# Side-chain swaps in a minibinder against a PadR domain protein

The surface covered by the binder combined exposed helix faces, a neighbouring patch of β-strand and an arginine-rich loop, with several aromatic side chains among them. It belonged to the transcription regulator PadR N-terminal domain-containing protein from Streptosporangiaceae. All structures were predicted, and every change in binding came from a computer's assessment of those structures rather than from measurement.

Target sequence: MSRGLRMTLATQAVLKVFLDDLSASRYGFDIAREAGLATGSLYPILARLEQAGWVESFWEDQESTELGRPRRRYYRLTEDGACQARSAIEAALRRTTPRSWFPARGSIG

Starting 67-residue minibinder: PPPYPGMSLEEARRLIRRIIEESGDDFERAADEFERELRRRGVPLEGRMYFFDVLVEEHKRWLARRQ

Structure prediction before any mutation:
Amino acid sequence: MSRGLRMTLATQAVLKVFLDDLSASRYGFDIAREAGLATGSLYPILARLEQAGWVESFWEDQESTELGRPRRRYYRLTEDGACQARSAIEAALRRTTPRSWFPARGSIG
Amino acid sequence: PPPYPGMSLEEARRLIRRIIEESGDDFERAADEFERELRRRGVPLEGRMYFFDVLVEEHKRWLARRQ
């Protein structure tokens, strides 16, 4: 694919959920809730992040009968993804953030 | 195996395969069509999340086989 990862507001919201705790693996239900996204919006973002190598995913090892509920799929940032996500969010904020978001008084955006 | 109203696991596998064949690399198109079908069938939210996780995994496998 020749297109890069797009940093829409929804994508930024998902990445911020992961960046809040890099050691946590997240269930999609919790990601959707924290990012404020419906499933049809969440899952294309997760797929693109995984295709880019920023996110990886895996099923629980336990079977549904042992758990008493459906098996969950968990998502987490890769090491590369954590680095790239921070850079991408910062760059996106510079493009769309009003002047009042910059801490330095001498900067004009 | 999780029993969800509106769609059996076998039905889900057939639907997912068809959607991936039609959409190719375009996961956004696949997700839009899949969401519409899940809602039409009355699949509740937790089931939709589960089947979307399956769709993500299957699309990832499909992409990998092409390499």
């Amino acid at each position: 694919m020749s297109r890069g990862l797009r940093m829409t507001l929804a994508t930024q919201a998902v990445l911020k959920v992961f960046l809040d705790d890099l050691s946590a693996s997240r269930y999609g239900f919790d990601i959707a809730r924290e990012a404020g996204l419906a499933t049809g919006s969440l899952y294309p973002i997760l797929a693109r992040l995984e295709q880019a190598g920023w996110v990886e995913s895996f099923w629980e090892d336990q079977e549904s009968t042992e758990l008493g509920r459906p098996r969950r799929r968990y998502y987490r940032l890769t090491e590369d993804g954590a680095c790239q996500a921070r850079s991408a969010i910062e760059a996106a904020l510079r493009r769309t953030t009003p002047r009042s978001w910059f801490p330095a008084r001498g900067s004009i955006g | 195996p999780p029993p969800y109203p509106g769609m059996s696991l076998e039905e889900a596998r057939r639907l997912i395969r068809r959607i991936i064949e039609e959409s190719g690399d375009d996961f956004e198109r696949a997700a839009d069509e899949f969401e519409r079908e899940l809602r039409r069938r009355g699949v509740p939210l937790e089931g939709r999340m589960y089947f979307f996780d399956v769709l993500v995994e299957e699309h990832k496998r499909w992409l990998a086989r092409r390499q």

The binder's helix 2 lay against the target helix bearing T39, Y43, P44 and R48. Its helix 3 ran from target F29 across Y43 to the strand residues W59, R73 and Y75, while its N-terminal loop reached target P70. Each variant was made from, and compared with, the baseline, meaning the best design up to that point. All swaps were in the binder.

## Helix 3 and its flanking contacts

L45V left predicted binding about the same. Valine, near the start of helix 3, rested against target F29 as leucine had, suggesting that a shorter hydrophobic side chain was enough to reach the ring. Elsewhere, binder E35 gained a hydrogen bond to the target G40 backbone and binder E57 lost its packing against target R73. The baseline was unchanged.

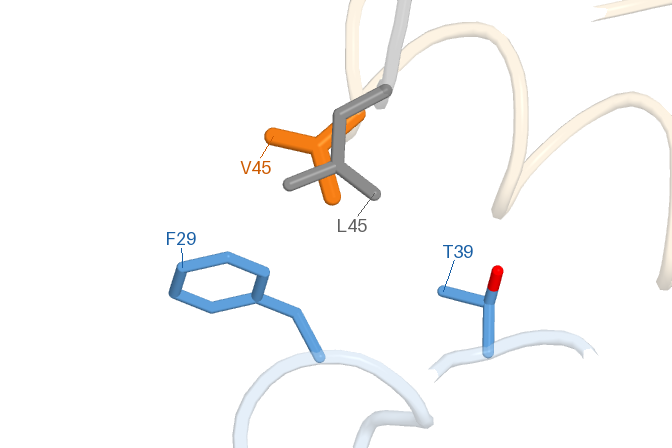
Binder swap L45V beside target F29 and T39, with the old side chain gray, the new one orange and target residues blue. The close-ups each come from a single predicted structure, whose polar contacts are dashed; the discussion ignores those that don't recur across predictions.

Y4E+Y50E was predicted to bind far worse, and no reliable binding arrangement emerged. Binder Y4 in the loop and Y50 in helix 3 had both leaned on target P70, with Y50 also touching target W59. Glutamate offers a charge in place of a broad ring and was probably a poor partner for these nonpolar surfaces, although the two swaps could not be separated.

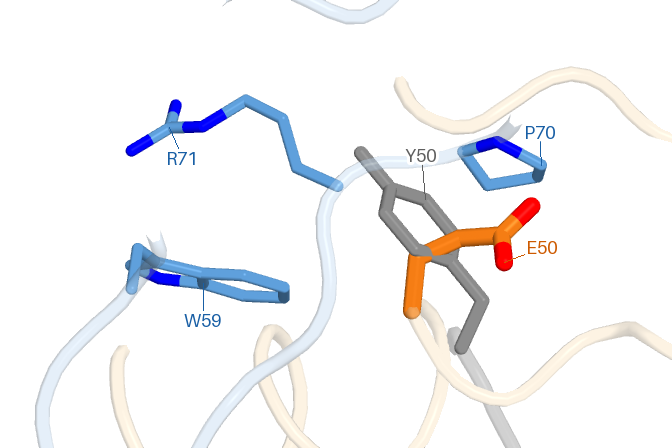
Y50E, overlaid on the baseline pose, with target W59, P70 and R71.

With E35N+D53F, the modelled interaction became much weaker, and the binder could not be placed with confidence. Binder E35 in helix 2 had hydrogen-bonded to target T39. Binder D53 in helix 3 had sat among target Y43, W59 and R73, hydrogen-bonding to target Y43 and Y75. Asparagine shortens the first side chain and phenylalanine removes the polar group of the second, so either could have contributed.

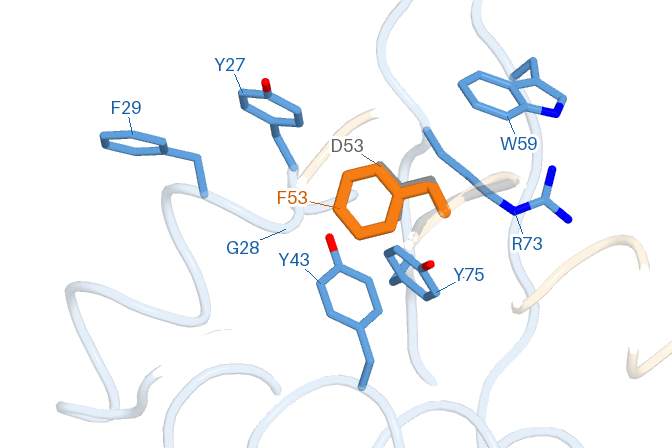
D53F, overlaid on the baseline pose, with target residues including Y43, W59, R73 and Y75.

H59Y made no appreciable difference to predicted binding. The histidine, late in helix 3, had only grazed target Q51, and tyrosine made no consistent contact, as might be expected at the margin of an interface. Several other contacts shifted without a net benefit, and the starting design remained the baseline.

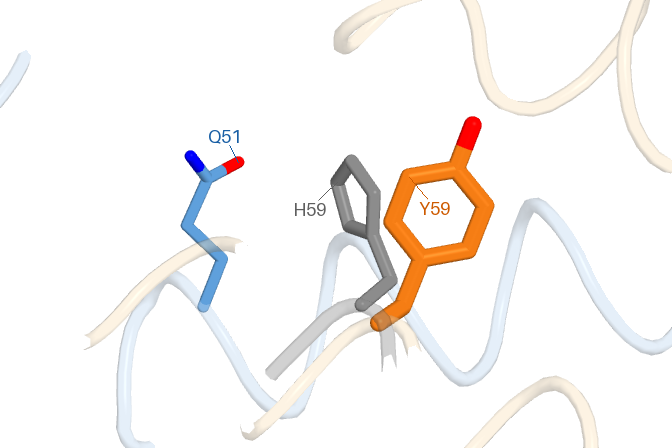
H59Y beside target Q51.

## Helix 2 against the target helix

F27L made predicted binding much stronger and became the baseline. The phenylalanine in helix 2 had touched target Y43, P44 and A47, whereas leucine touched only P44. Binder V56 now reached target A47 and binder D25 met target R3, although other contacts were lost, including the hydrogen bond from binder D53 to target Y43. The smaller hydrophobic side chain may have let the helices settle together more comfortably, even though it covered less of the target itself.

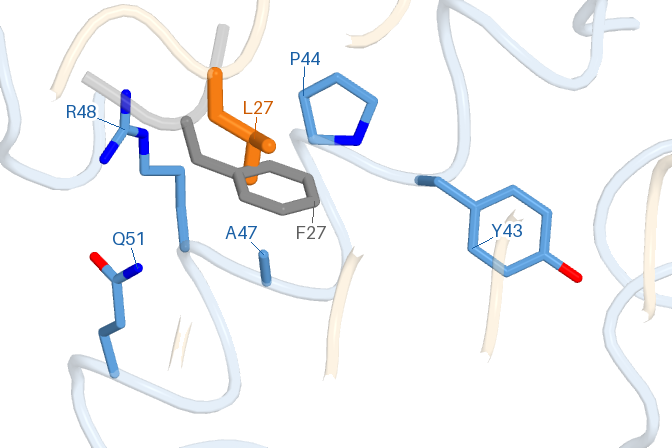
F27L with target Y43, P44, A47, R48 and Q51.

E35D was predicted to bind much worse. In the baseline, binder E35 hydrogen-bonded to both target T39 and the backbone of target G40, but aspartate scarcely reached T39. Binder E57 also lost its packing against target W59. Because the charge was preserved and the side chain was one carbon shorter, reach was the likely problem.

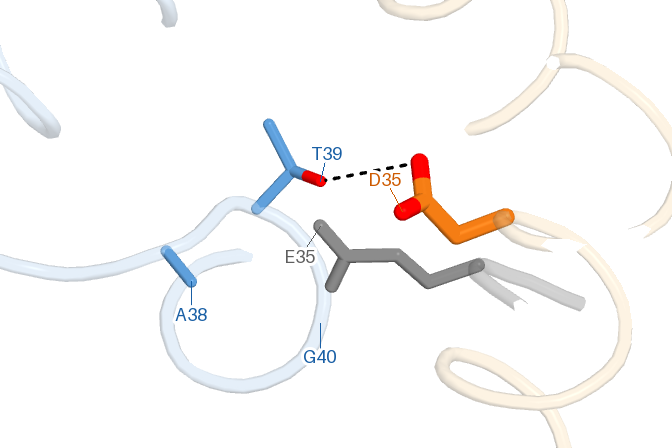
E35D with target A38, T39 and G40.

## Helix 3 across the aromatic surface

For D53W, predicted binding was far weaker, with no dependable model of the complex. Binder D53 had fitted among target Y43, W59 and R73 while hydrogen-bonding to target Y75. Although those surroundings were largely aromatic, tryptophan was probably too bulky for the space and unable to reproduce that bond.

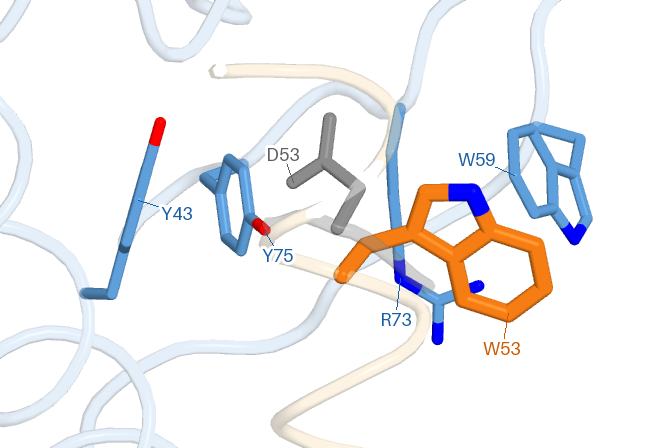
D53W with target Y43, W59, R73 and Y75.

L45M weakened the modelled interaction and was not kept. Methionine lay against target F29 just as leucine did, so the contacts did not explain the loss. Since valine had been tolerated earlier, this position may suit a compact, branched side chain better than a long, flexible one.

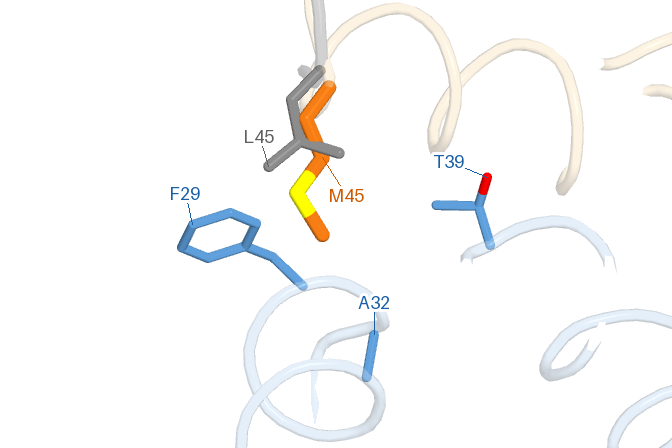
L45M with target F29, A32 and T39.

E35L+D53T was predicted to bind far worse, and its placement on the target was uncertain. Leucine at binder position 35 could not make the side-chain hydrogen bonds to target T39 and G40. Threonine at binder position 53 remained polar, but branches close to the backbone and may not have reached target Y75. Their separate effects were unknown.

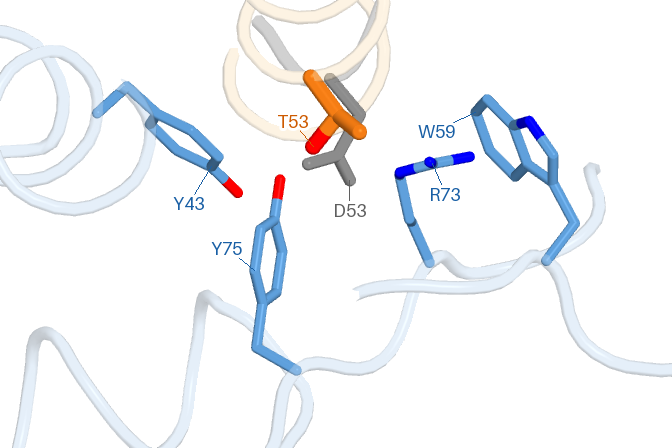
D53T, overlaid on the baseline pose, with target Y43, W59, R73 and Y75.

Predicted binding was weaker with E57A. Binder E57, one helical turn beyond D53, had packed against and hydrogen-bonded to target W59 while forming a salt bridge with target R73. Alanine only brushed those residues. The result suggested that glutamate's length and charge were useful beside the target's strands, and E57 was retained.

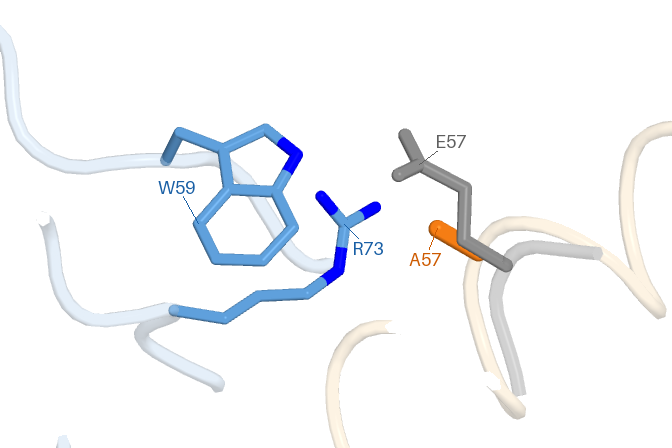
E57A with target W59 and R73.

E28D+D53K made the modelled interaction far weaker and gave no trustworthy docked structure. Binder E28 in helix 2 had lain on target P44 and formed a salt bridge with target R48, which the shorter aspartate might have struggled to maintain. Lysine at binder position 53 would have brought a long, positive side chain close to target R73. Both explanations were plausible, but neither was isolated.

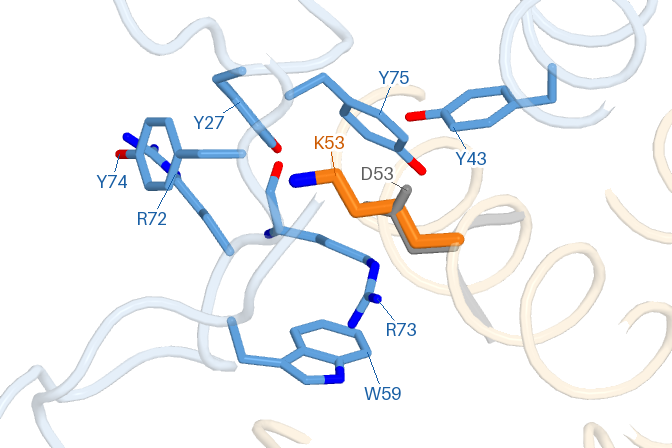
D53K, overlaid on the baseline pose, with target residues including Y43, W59, R72, R73 and Y75.

D53N was predicted to bind better and was carried forward alongside F27L. Asparagine kept aspartate's packing against target Y43, W59 and R73 and its hydrogen bond to target Y75. Binder M49 gained contact with target Y27, and binder K60 no longer sat near the like charge of target R73. A neutral amide of nearly the same shape may have been easier to bury than a carboxylate. The site appeared to need that size and polarity more than a negative charge.

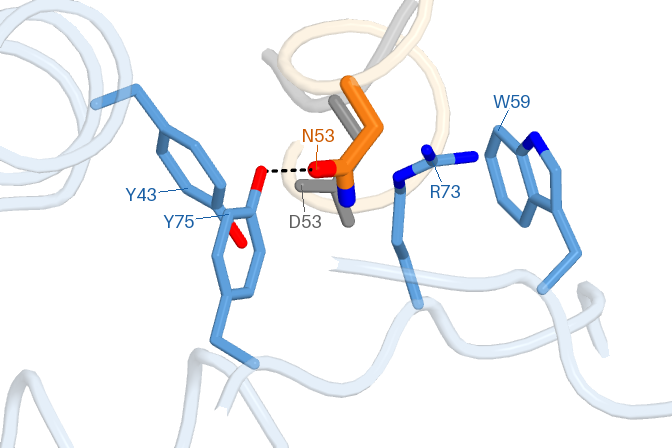
D53N with target Y43, W59, R73 and Y75.

## The N-terminal loop and the surface around target T39

Y4F gave weaker predicted binding and was set aside. Phenylalanine in the binder's loop still rested on target P70. The only chemical difference was the missing hydroxyl, which pointed to a polar role for tyrosine, but no lost contact accounted for the result.

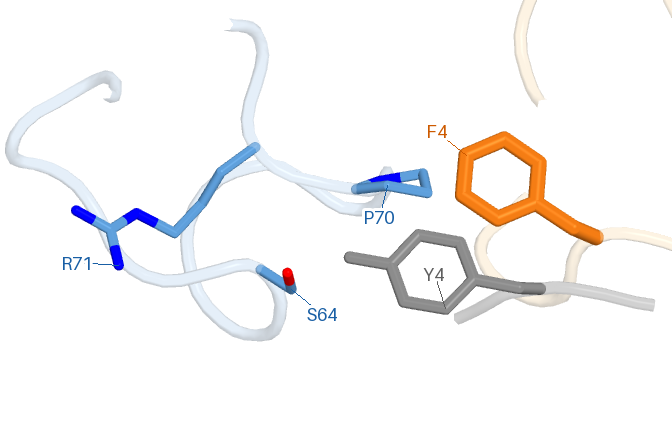
Y4F with target S64, P70 and R71.

P1F+F52Y was predicted to bind much worse. Binder position 1 had no lasting target contact before or after, and tyrosine at position 52 in helix 3 touched target T39, G40 and Y43, as phenylalanine had. However, hydrogen bonds from binder E35 to target T39 and from binder E57 to target W59 disappeared, along with the contact between binder A31 and target G40. The added hydroxyl may have crowded this region, although an effect of P1F could not be excluded.

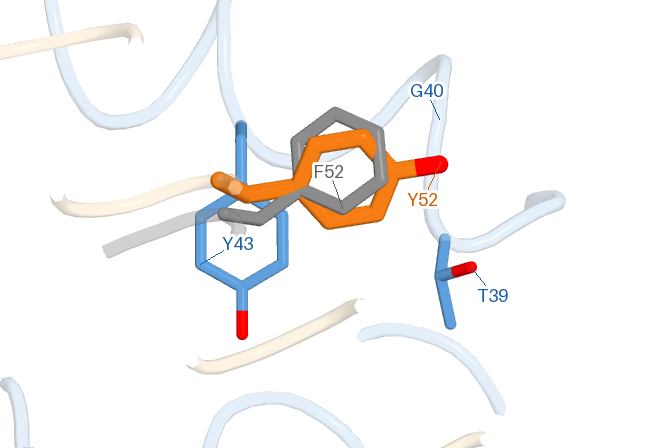
F52Y with target T39, G40 and Y43.

With E35Q, predicted binding became far weaker, and the complex had no well-defined arrangement. Glutamine matches glutamate in length but replaces one oxygen with a hydrogen-bond donor and removes the charge. Target T39 and G40 lay at the start of a helix, where exposed backbone NH groups tend to favor a negative partner. Together with E35D, this suggested that the binder needed both reach and a carboxylate here.

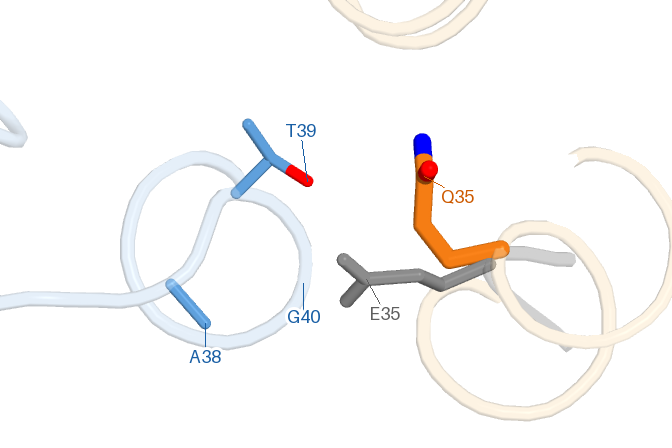
E35Q, overlaid on the baseline pose, with target A38, T39 and G40.

P2N+M49T strengthened the modelled interaction, and both swaps joined the baseline. Binder M49 in helix 3 had spread across target Y27, G28, F29, T39 and Y43, while threonine touched only F29 and Y43. Binder position 2 made no regular contact in either form, but its neighbour P3 now met target S64 and R69, and binder E35 gained packing against target G40. A repositioned loop, a closer fit around the smaller threonine, or both could have produced the gain.

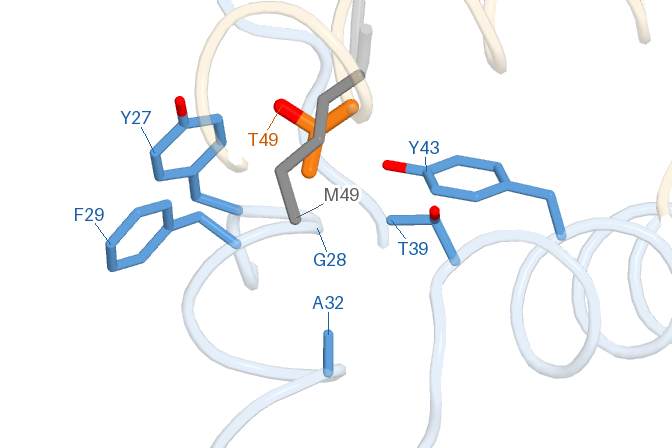
M49T with target Y27, G28, F29, A32, T39 and Y43.

## Contacts with target Y43 and P44

L27F made predicted binding much weaker, so leucine stayed. The restored ring in helix 2 touched target A47 as well as P44, but the binder's loop lost the contacts of P3 with target S64 and R69 and a hydrogen bond from Y4 to target S64. This agreed with the earlier F27L result and suggested that extra bulk here could disturb the fit well beyond its own neighbours.

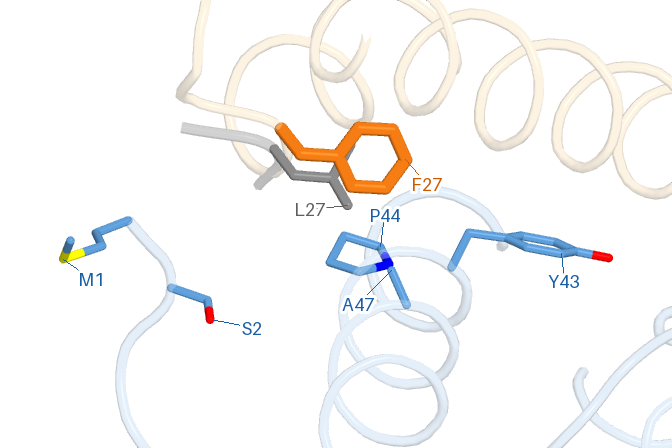
L27F with target M1, S2, Y43, P44 and A47.

T49D was predicted to bind worse and was not adopted. Aspartate in helix 3 touched target Y27 and Y43 and made new hydrogen bonds to target Y43 and the R73 backbone, but gave up threonine's contact with target F29. Packing was also lost between binder L45 and target R33, binder E46 and target P70, and binder N53 and target Y43. The new bonds apparently did not repay those losses and the likely cost of placing a charge among aromatic rings.

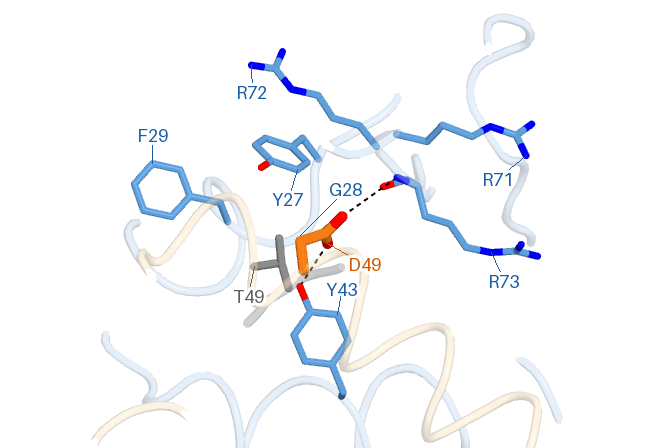
T49D with target residues including Y27, F29, Y43 and R73.

For L27Q, the modelled interaction was far weaker, and no convincing bound position was found. Binder L27 had rested against target P44, whose nonpolar ring offers nothing to a polar amide. Taken with the phenylalanine results, this implied that the position needed hydrophobic character as well as moderate size.

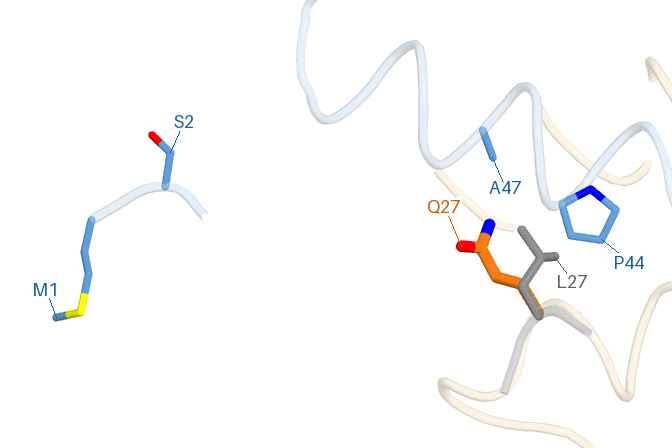
L27Q with target M1, S2, P44 and A47.

## The assembled interface

The best design carried P2N+F27L+M49T+D53N. It was predicted to bind far better than the starting design, and its interface was modelled with confidence.

Final minibinder: PNPYPGMSLEEARRLIRRIIEESGDDLERAADEFERELRRRGVPLEGRTYFFNVLVEEHKRWLARRQ

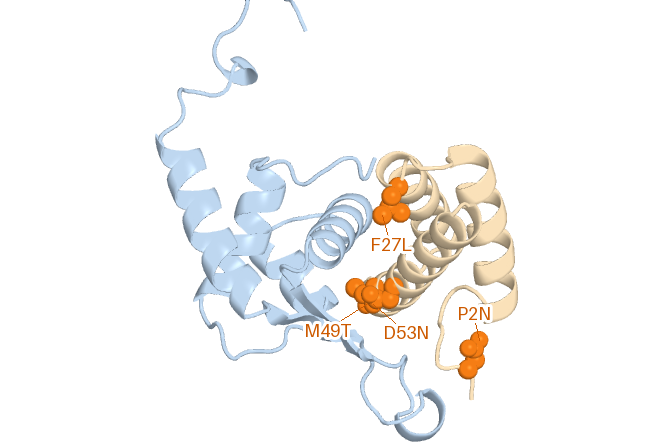
The whole final complex, with the target pale blue, the binder pale orange and side chains that differ from the start shown as orange spheres.

## What this target wants from a binder

On binder helix 2, the predictions favored a medium-sized hydrophobic residue, L27, against target P44, and a full-length carboxylate, E35, at target T39 and G40. On helix 3, they favored a small, neutral hydrogen-bonding residue, N53, beside target Y43 and Y75, and an acidic E57 against target W59 and R73. Leucine or valine suited binder position 45 against target F29. Uncharged T49 was preferred to aspartate, though its advantage over methionine was seen only together with P2N.

In the binder's loop, tyrosine was preferred to phenylalanine at position 4, where it touched target P70 and hydrogen-bonded to target S64 in the best design. Binder E28, Y50 and F52 also carried the interface, but were changed only in pairs, so their individual requirements remained uncertain.

The predictions argued against an aromatic ring or polar amide at binder position 27, shortening or neutralizing E35, methionine at 45, a bulky residue at 53 and trimming E57 to alanine. Overall, they favored side chains that fitted their sites in size and polarity over those that simply touched more of the target.